Mutating a nanobody against an archaeal Lrp/AsnC family regulator

The target is an Lrp/AsnC family transcriptional regulator from a Nitrososphaeria archaeon.

Target sequence: MTVYAYILLRCRMGKLKDVISEVQKIENVKAAYPVTGRFDAVIEVEAEDIKKLSSLVIERIQVIEGVERTETLLSLG

Starting nanobody binder, numbered sequentially along the chain: DVQLVESGGGLVQPGGSLRLSCAASGDTSGIDTTGWYRQAPGKQRELVATISSDGSTKYADSVKGRFTISRDNAKNTVYLQMNSLRPEDTAVYYCNAREFYGGIPLGGYWGQGTLVTVSS

A model of the two together, with the target as the first chain:
């Protein structure tokens, strides 16, 4: 029932610290890691189900100022 | 990847009209929902309108009856027709596209934004 996911974030230049700060205010967010490569951060999340995960990404994470792109990696176990 | 390019913003007087365009390129076959958000200075980005792959639309209450979202699938372009514009519609307008698989939001993309200024 509980689902776990990693949300990859690409951020506009200069916005990474602010985005990390905002993401960490979300209770479903378990950790937020700045990274190198094609994305700027990896966000560990958990949700009660896939519908709740979708709402979290769409309504809480993607709308944070400075987020340019998101990609969801659902944990398979 | 999907790239989104907004256009059509500008300066317009109250009561005027503008049409915004969001042209999508890249691998768009997985896009389920495209929409417009806006952000005024000092405010959070807010939803304006969405159009889903099945053609259903949603609008923020503040724009219902004045704005219309539409899609041209042949051009991979989504439009926002904005009529009866008001000063409070002044904002940077951003296009957003979302990919879904089995209810999972696989990807989300933003454009760079286009500025709309409504003033006399």
């Amino acid at each position: 029932m509980t689902v776990y996911a990693y949300i990859l974030l690409r951020c506009r230049m200069g916005k990474l610290k602010d985005v990390i700060s905002e993401v960490q205010k979300i209770e479903n967010v378990k950790a937020a890691y700045p990274v190198t490569g094609r994305f700027d951060a990896v966000i560990e999340v958990e949700a009660e189900d896939i519908k709740k995960l979708s709402s979290l990404v769409i309504e809480r994470i993607q709308v944070i100022e400075g987020v340019e792109r998101t990609e969801t990696l659902l944990s398979l176990g | 990847d999907v790239q989104l390019v907004e256009s059509g913003g500008g300066l317009v007087q109250p009561g005027g009209s503008l049409r915004l365009s969001c042209a999508a390129s890249g691998d768009t076959s997985g896009i389920d929902t495209t929409g417009w958000y806006r952000q005024a200075p000092g405010k959070q980005r807010e939803l304006v309108a969405t159009i889903s792959s099945d053609g259903s639309t949603k609008y923020a209450d503040s724009v219902k009856g004045r704005f219309t979202i539409s899609r041209d699938n042949a051009k991979n372009t989504v439009y926002l027709q904005m009529n009866s514009l008001r000063p409070e519609d002044t904002a940077v307008y951003y296009c957003n596209a979302r990919e879904f698989y089995g209810g999972i939001p696989l990807g989300g993309y933003w454009g760079q934004g286009t500025l709309v200024t409504v003033s006399s």

All structures here are computer models of the complex, and all binding outcomes are predictions drawn from them rather than measurements.

Step 1. G102L/Y109F, in the binder's CDR3, underperformed the starting sequence in silico. Binder G102 had only grazed target I50, while Y109 had rested against target R69. The pair added bulk at the glycine and removed the tyrosine's hydroxyl. The variant could not be placed reliably on the target, and either mutation might have been responsible.

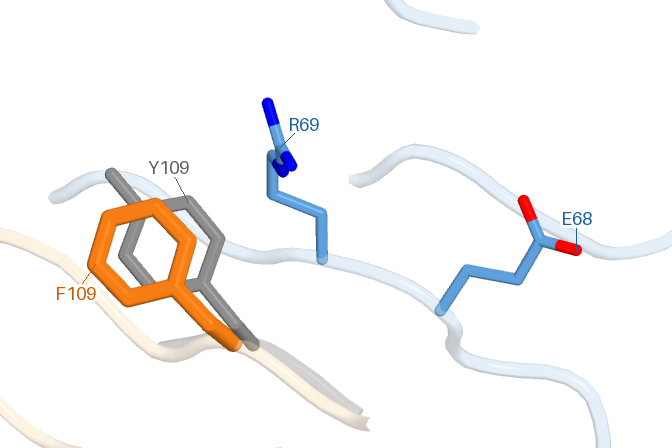
Y109F near target E68 and R69, with the old side chain in gray, the new one in orange and target residues in blue. Each close-up shows one of several predicted models, with close polar atoms joined by dashes; only those that persist from model to model count as bonds in the text.

Step 2. With Y109R alone, the modelled interaction got weaker. The binder's aromatic ring had lain against target R69, and arginine would put a positive charge beside another. Repulsion or loss of the ring was a plausible cause, though the model was too uncertain to show either.

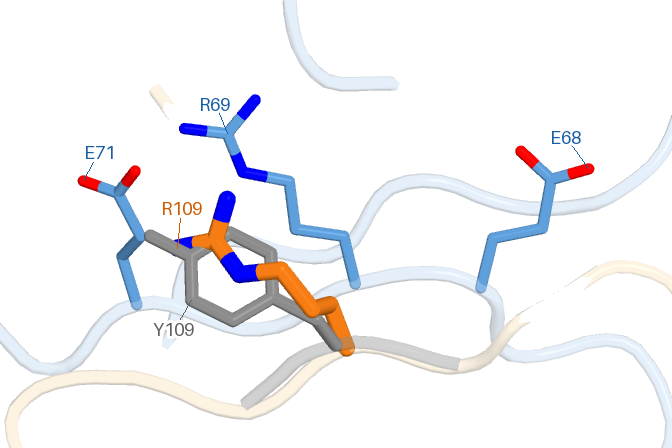
Y109R with target E68, R69 and E71.

Step 3. G103N/I104R was predicted to be very harmful. Binder G103 had sat at the fringe of target I50 and S54, but I104 had nestled against target I50 and L74. No dependable binding mode emerged. A charged arginine on that hydrophobic patch was the likelier culprit, although it was not tested alone.

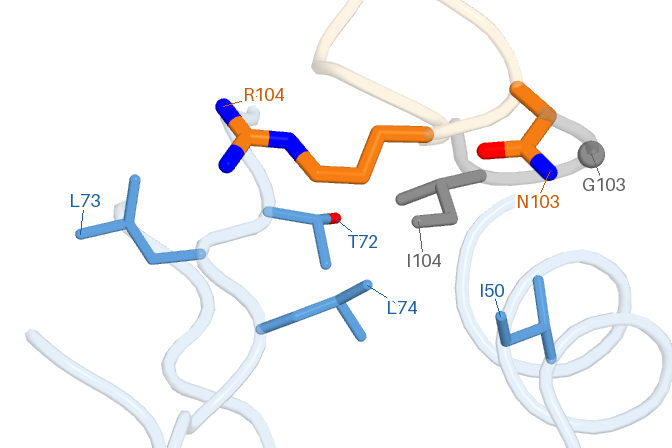
G103N/I104R with target I50, T72, L73 and L74.

Step 4. G103S was predicted to be harmless, with no real gain. Like the glycine, the binder's serine only skimmed target I50 and S54, so there appeared to be room for a small side chain. The starting design remained the parent sequence.

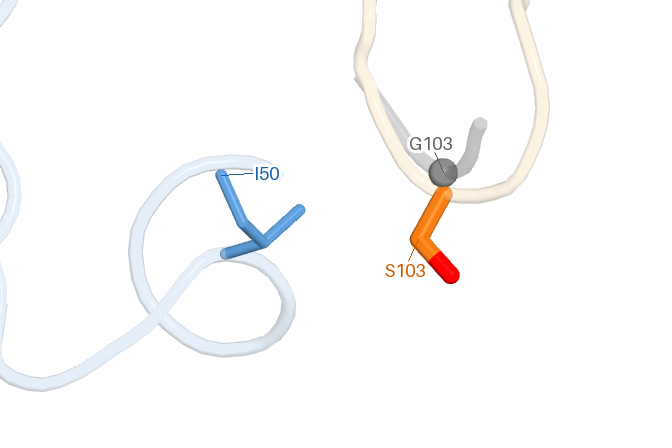
G103S beside target I50.

Step 5. I104K/G108L underperformed by a wide margin in silico. Lysine again brought charge to the binder position facing target I50 and L74. Binder G108 had hydrogen-bonded through its backbone to T70, on a target strand, and a leucine might have crowded that close pairing. The complex was too uncertain to separate these explanations.

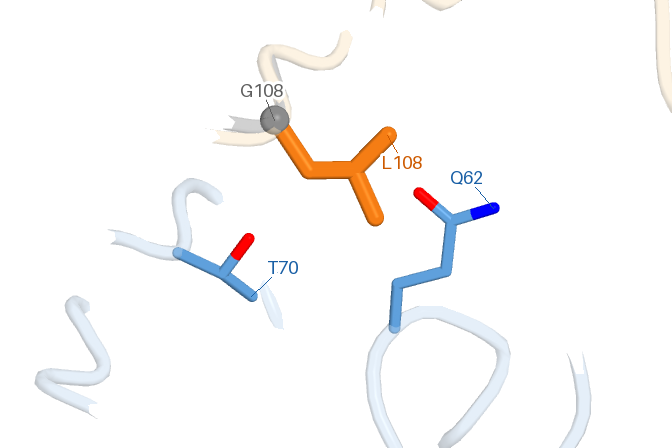
G108L near target Q62 and T70, with the variant laid onto the parent's pose.

Step 6. The modelled interaction weakened with G103K/Y109I. The binder gained a long, positive side chain where glycine had brushed the target's helix, and lost the flat ring that had met target R69. Without a trustworthy pose, the cost could not be assigned to either mutation.

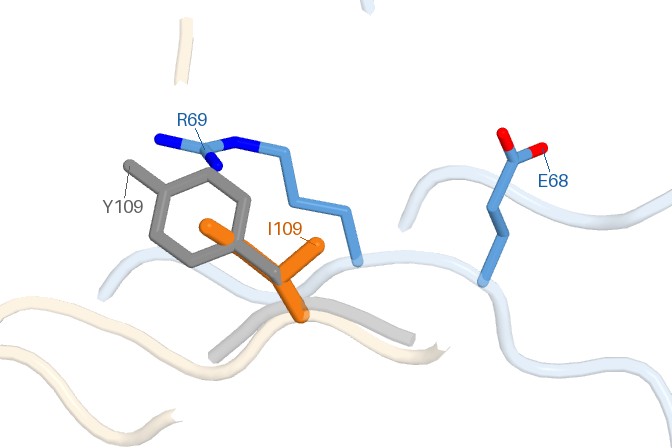
Y109I with target E68 and R69.

Step 7. I104A/L106Q performed about as well as the parent sequence in silico. Binder A104 kept contact with target L74 and met T72 in place of I50. Q106 lay against target T72 and hydrogen-bonded to its backbone, replacing the backbone-to-backbone bond of L106. Binder P105 reached target I58 and G107 paired with target T70, but binder Y37 and N96 lost their bonds to target Q62, and F100 left I58. Gains and losses seemed to cancel, and the pair was not kept.

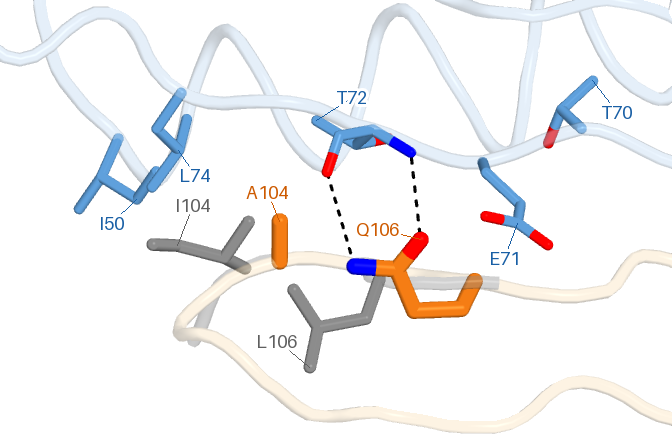
I104A/L106Q with target I50, T70, E71, T72 and L74.

Step 8. F100H/P105E was predicted to be harmful. Binder F100 had leaned on target I58, and P105 on target S54 and V57, with its backbone bonded to T72. Both mutations brought polar groups to a largely hydrophobic helix face, which may explain why the model found no convincing arrangement.

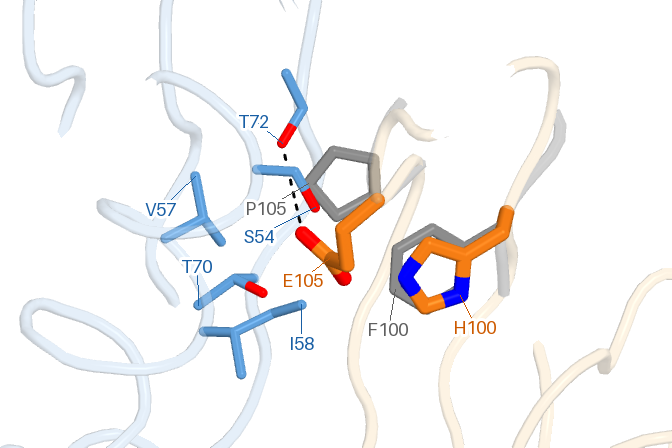
F100H/P105E with target S54, V57, I58, T70 and T72.

Step 9. R98N/P105L outperformed the parent sequence in silico and replaced it. Binder N98 kept the arginine's contact with target I58 and added a hydrogen bond to target Q62. L105 preserved the proline's contacts and extended to I58, suggesting that leucine covered the helix face more fully. Binder Y37 lost its bond to Q62 and F100 its contact with I58. Each mutation offered a plausible benefit, but neither was tested alone.

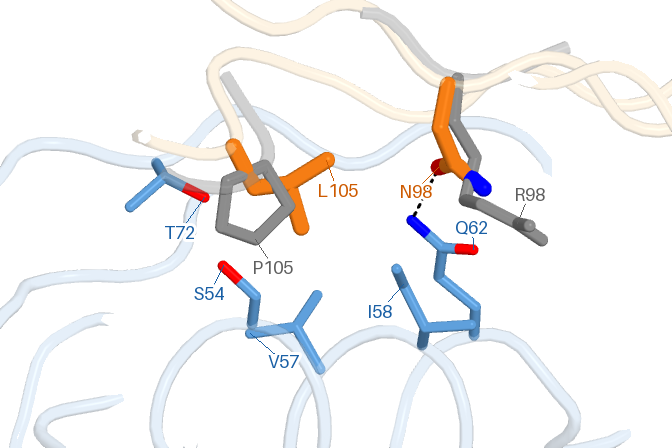
R98N/P105L with target S54, V57, I58, Q62 and T72.

Step 10. With N98G/Y109F, the modelled interaction became much weaker. Glycine removed the binder side chain that had touched target I58 and bonded to Q62, while phenylalanine removed the hydroxyl from the ring beside target R69. The pose was unreliable. Y109F had now appeared in two losing pairs, but never by itself.

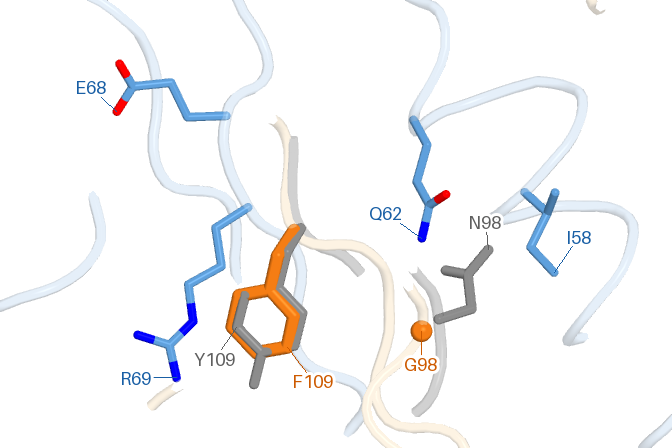
N98G/Y109F near target I58, Q62, E68 and R69, with the variant laid onto the parent's pose.

Step 11. G103F/G108N underperformed in silico. Binder F103 made fuller contact with target I50 than glycine had, N108 hydrogen-bonded to target Q62 and T70 while keeping the backbone pairing, and Y109 gained a bond to target R69. However, binder N98 lost its bond to Q62, and framework residue W110 lost its backbone pairing with target E68. The new contacts may have come at the expense of more useful ones.

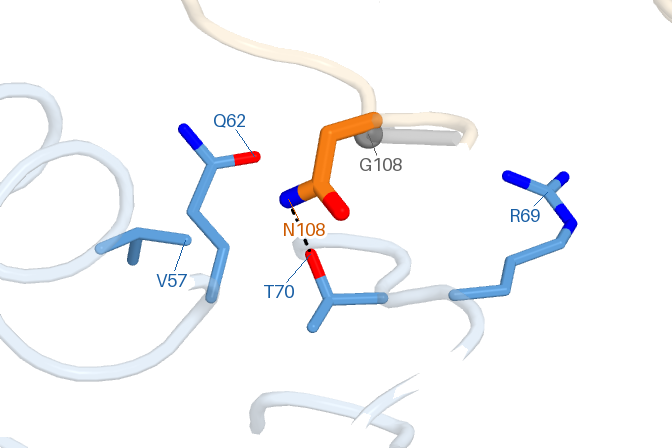
G108N with target V57, Q62, R69 and T70.

Step 12. G108Y was predicted to be severely harmful. The binder's glycine had held its backbone against target T70, whereas the tyrosine variant had no credible placement. This single mutation suggested that the site had little room for a large side chain, consistent with the losses for pairs containing leucine or asparagine there.

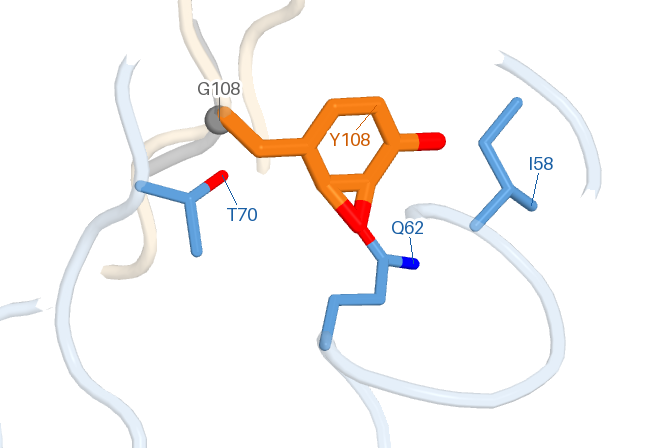
G108Y with target I58, Q62 and T70.

Step 13. G103D/I104L strongly outperformed the parent sequence in silico and was carried forward. In that parent, binder G103 had hardly reached target I50, and I104 had only loose contact with target I50 and L74. L104 settled against both, perhaps because leucine branches farther from the backbone. D103 lay against target K51, a suitable neighbour for a negative charge, and its backbone bonded to target S54. Binder L105 also gained a backbone bond to S54, and F100 returned to target I58 as N98 left it. The credit belonged to the pair.

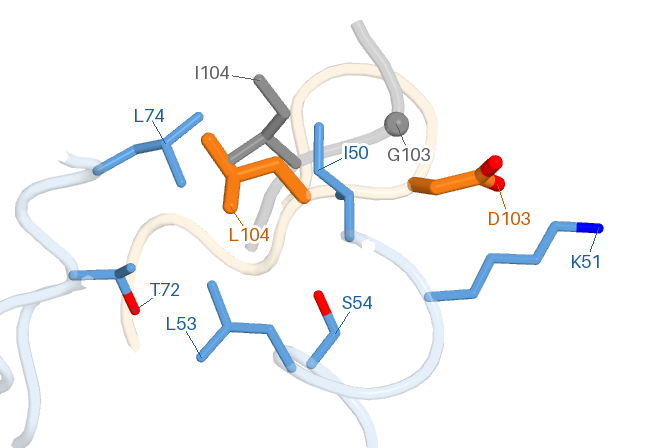
G103D/I104L with target I50, K51, L53, S54, T72 and L74.

Step 14. D103N/L105I left the modelled interaction essentially unchanged and was not adopted. Binder N103 lost the contact with target K51 but kept the backbone bond to S54. I105 reproduced the leucine's contacts, and binder N96 regained a bond to target Q62. The negative charge at 103 therefore seemed dispensable, at least in this combination.

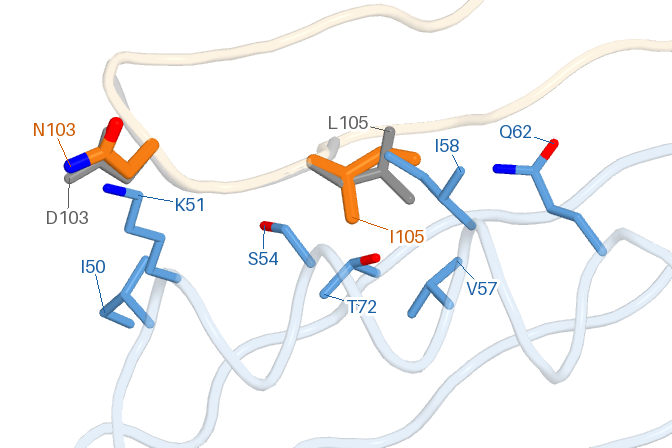
D103N/L105I with target I50, K51, S54, V57, I58, Q62 and T72.

Step 15. L105Y/Y109I fell far short of the parent sequence in silico. Binder Y105 lay against target E71, giving up the leucine's contacts with target S54, V57 and I58 and its backbone bonds to S54 and T72. I109 still touched target R69, but binder D1 lost its salt bridge to that residue, and F100 and D103 lost their contacts. New ones, including a bond from binder Q39 to target E65, did not compensate. The ring was probably too large for the leucine's site, though Y109I might also have contributed.

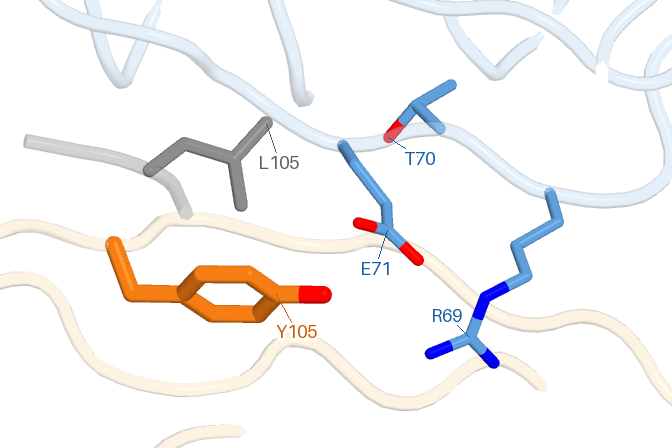
L105Y with target R69, T70 and E71, with the parent binder laid onto the new pose.

Step 16. N98Y/D103G was predicted to do considerable harm. Binder Y98 rested on target I58 and Q62 without the asparagine's hydrogen bond, and G103 kept the backbone bond to target S54 but lost K51. Binder Y37 left target V63 and G108 lost a bond to target T70, while binder D1 and W110 gained polar contacts. Since losing K51 had been tolerated in step 14, suspicion fell more on the tyrosine, although glycine might have loosened the loop.

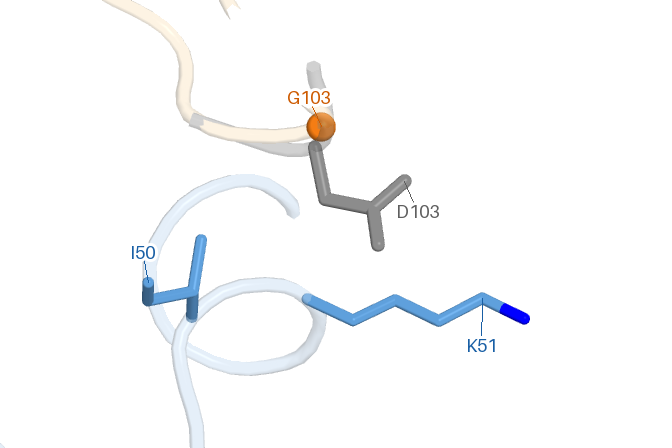
D103G with target I50 and K51.

Step 17. With G107S, the modelled interaction got stronger, and the variant became the parent sequence. The binder's glycine had made only glancing contact with target Q62, T70 and E71. Serine formed a hydrogen bond to E71, apparently adding a polar link along the target strand with little extra bulk. Here the gain could be traced to one mutation.

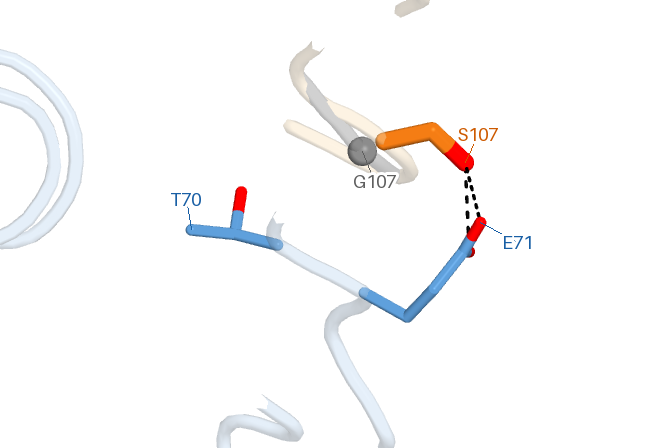
G107S with target T70 and E71.

Step 18. N98L/L106M underperformed badly in silico. Binder L98 traded the hydrogen bond to target Q62 for contact with target S54, V57 and I58. M106 kept the backbone pairing with target T72 and also reached L53 and S54. The binder shifted, gaining contacts through T33 and Y37 but losing those of D1, F100 and D103 with target R69, I58 and K51, respectively. The added hydrophobic contacts may have drawn it into a poorer position.

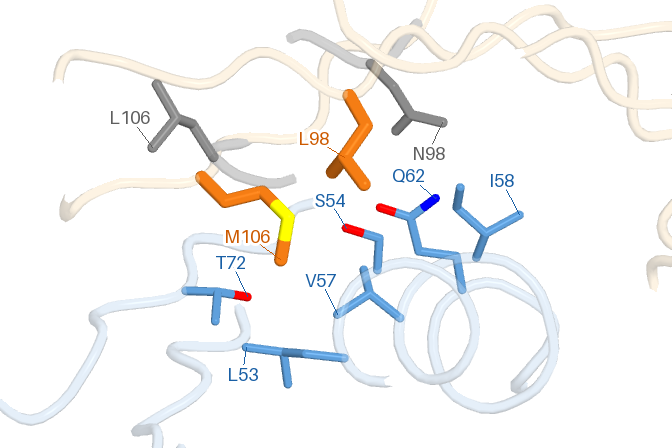
N98L/L106M with target L53, S54, V57, I58, Q62 and T72.

The best design came from step 17 and carried R98N/G103D/I104L/P105L/G107S. It far outperformed the starting nanobody in silico, and its interface was modelled with confidence.

Final sequence: DVQLVESGGGLVQPGGSLRLSCAASGDTSGIDTTGWYRQAPGKQRELVATISSDGSTKYADSVKGRFTISRDNAKNTVYLQMNSLRPEDTAVYYCNANEFYGDLLLSGYWGQGTLVTVSS

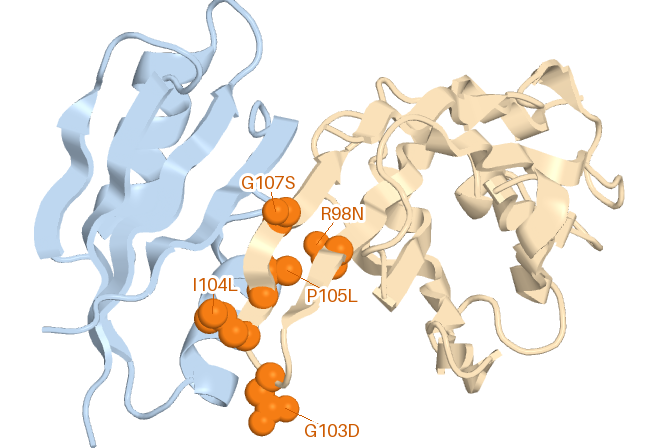
The whole final complex, with the target in pale blue, the binder in pale orange and the side chains that differ from the start as orange spheres.

Against this target, the predictions favored a CDR3 that covered the helix while pairing with the neighbouring strand. Aliphatic side chains suited binder positions 104 and 105: leucine against target I50 and L74, and leucine or isoleucine against target S54, V57 and I58, with binder F100 also meeting I58. Along the strand, the backbones of binder L106, G108 and W110 paired with target T72, T70 and E68. The favored residues there were serine at 107 for target E71, glycine at 108, and tyrosine at 109 against target R69, which also formed a salt bridge with binder D1. Small polar residues suited the edges, with binder N98 bonding to target Q62 and aspartate or asparagine at 103 beside target S54.

The predictions disfavored bulk at binder position 108 and arginine at 109 most directly, since each was tested alone. Paired mutations also argued against positive charge at 104, glutamate or tyrosine at 105, and glycine or large hydrophobic residues at 98. Extra contacts were no guarantee of stronger predicted binding when they displaced existing ones.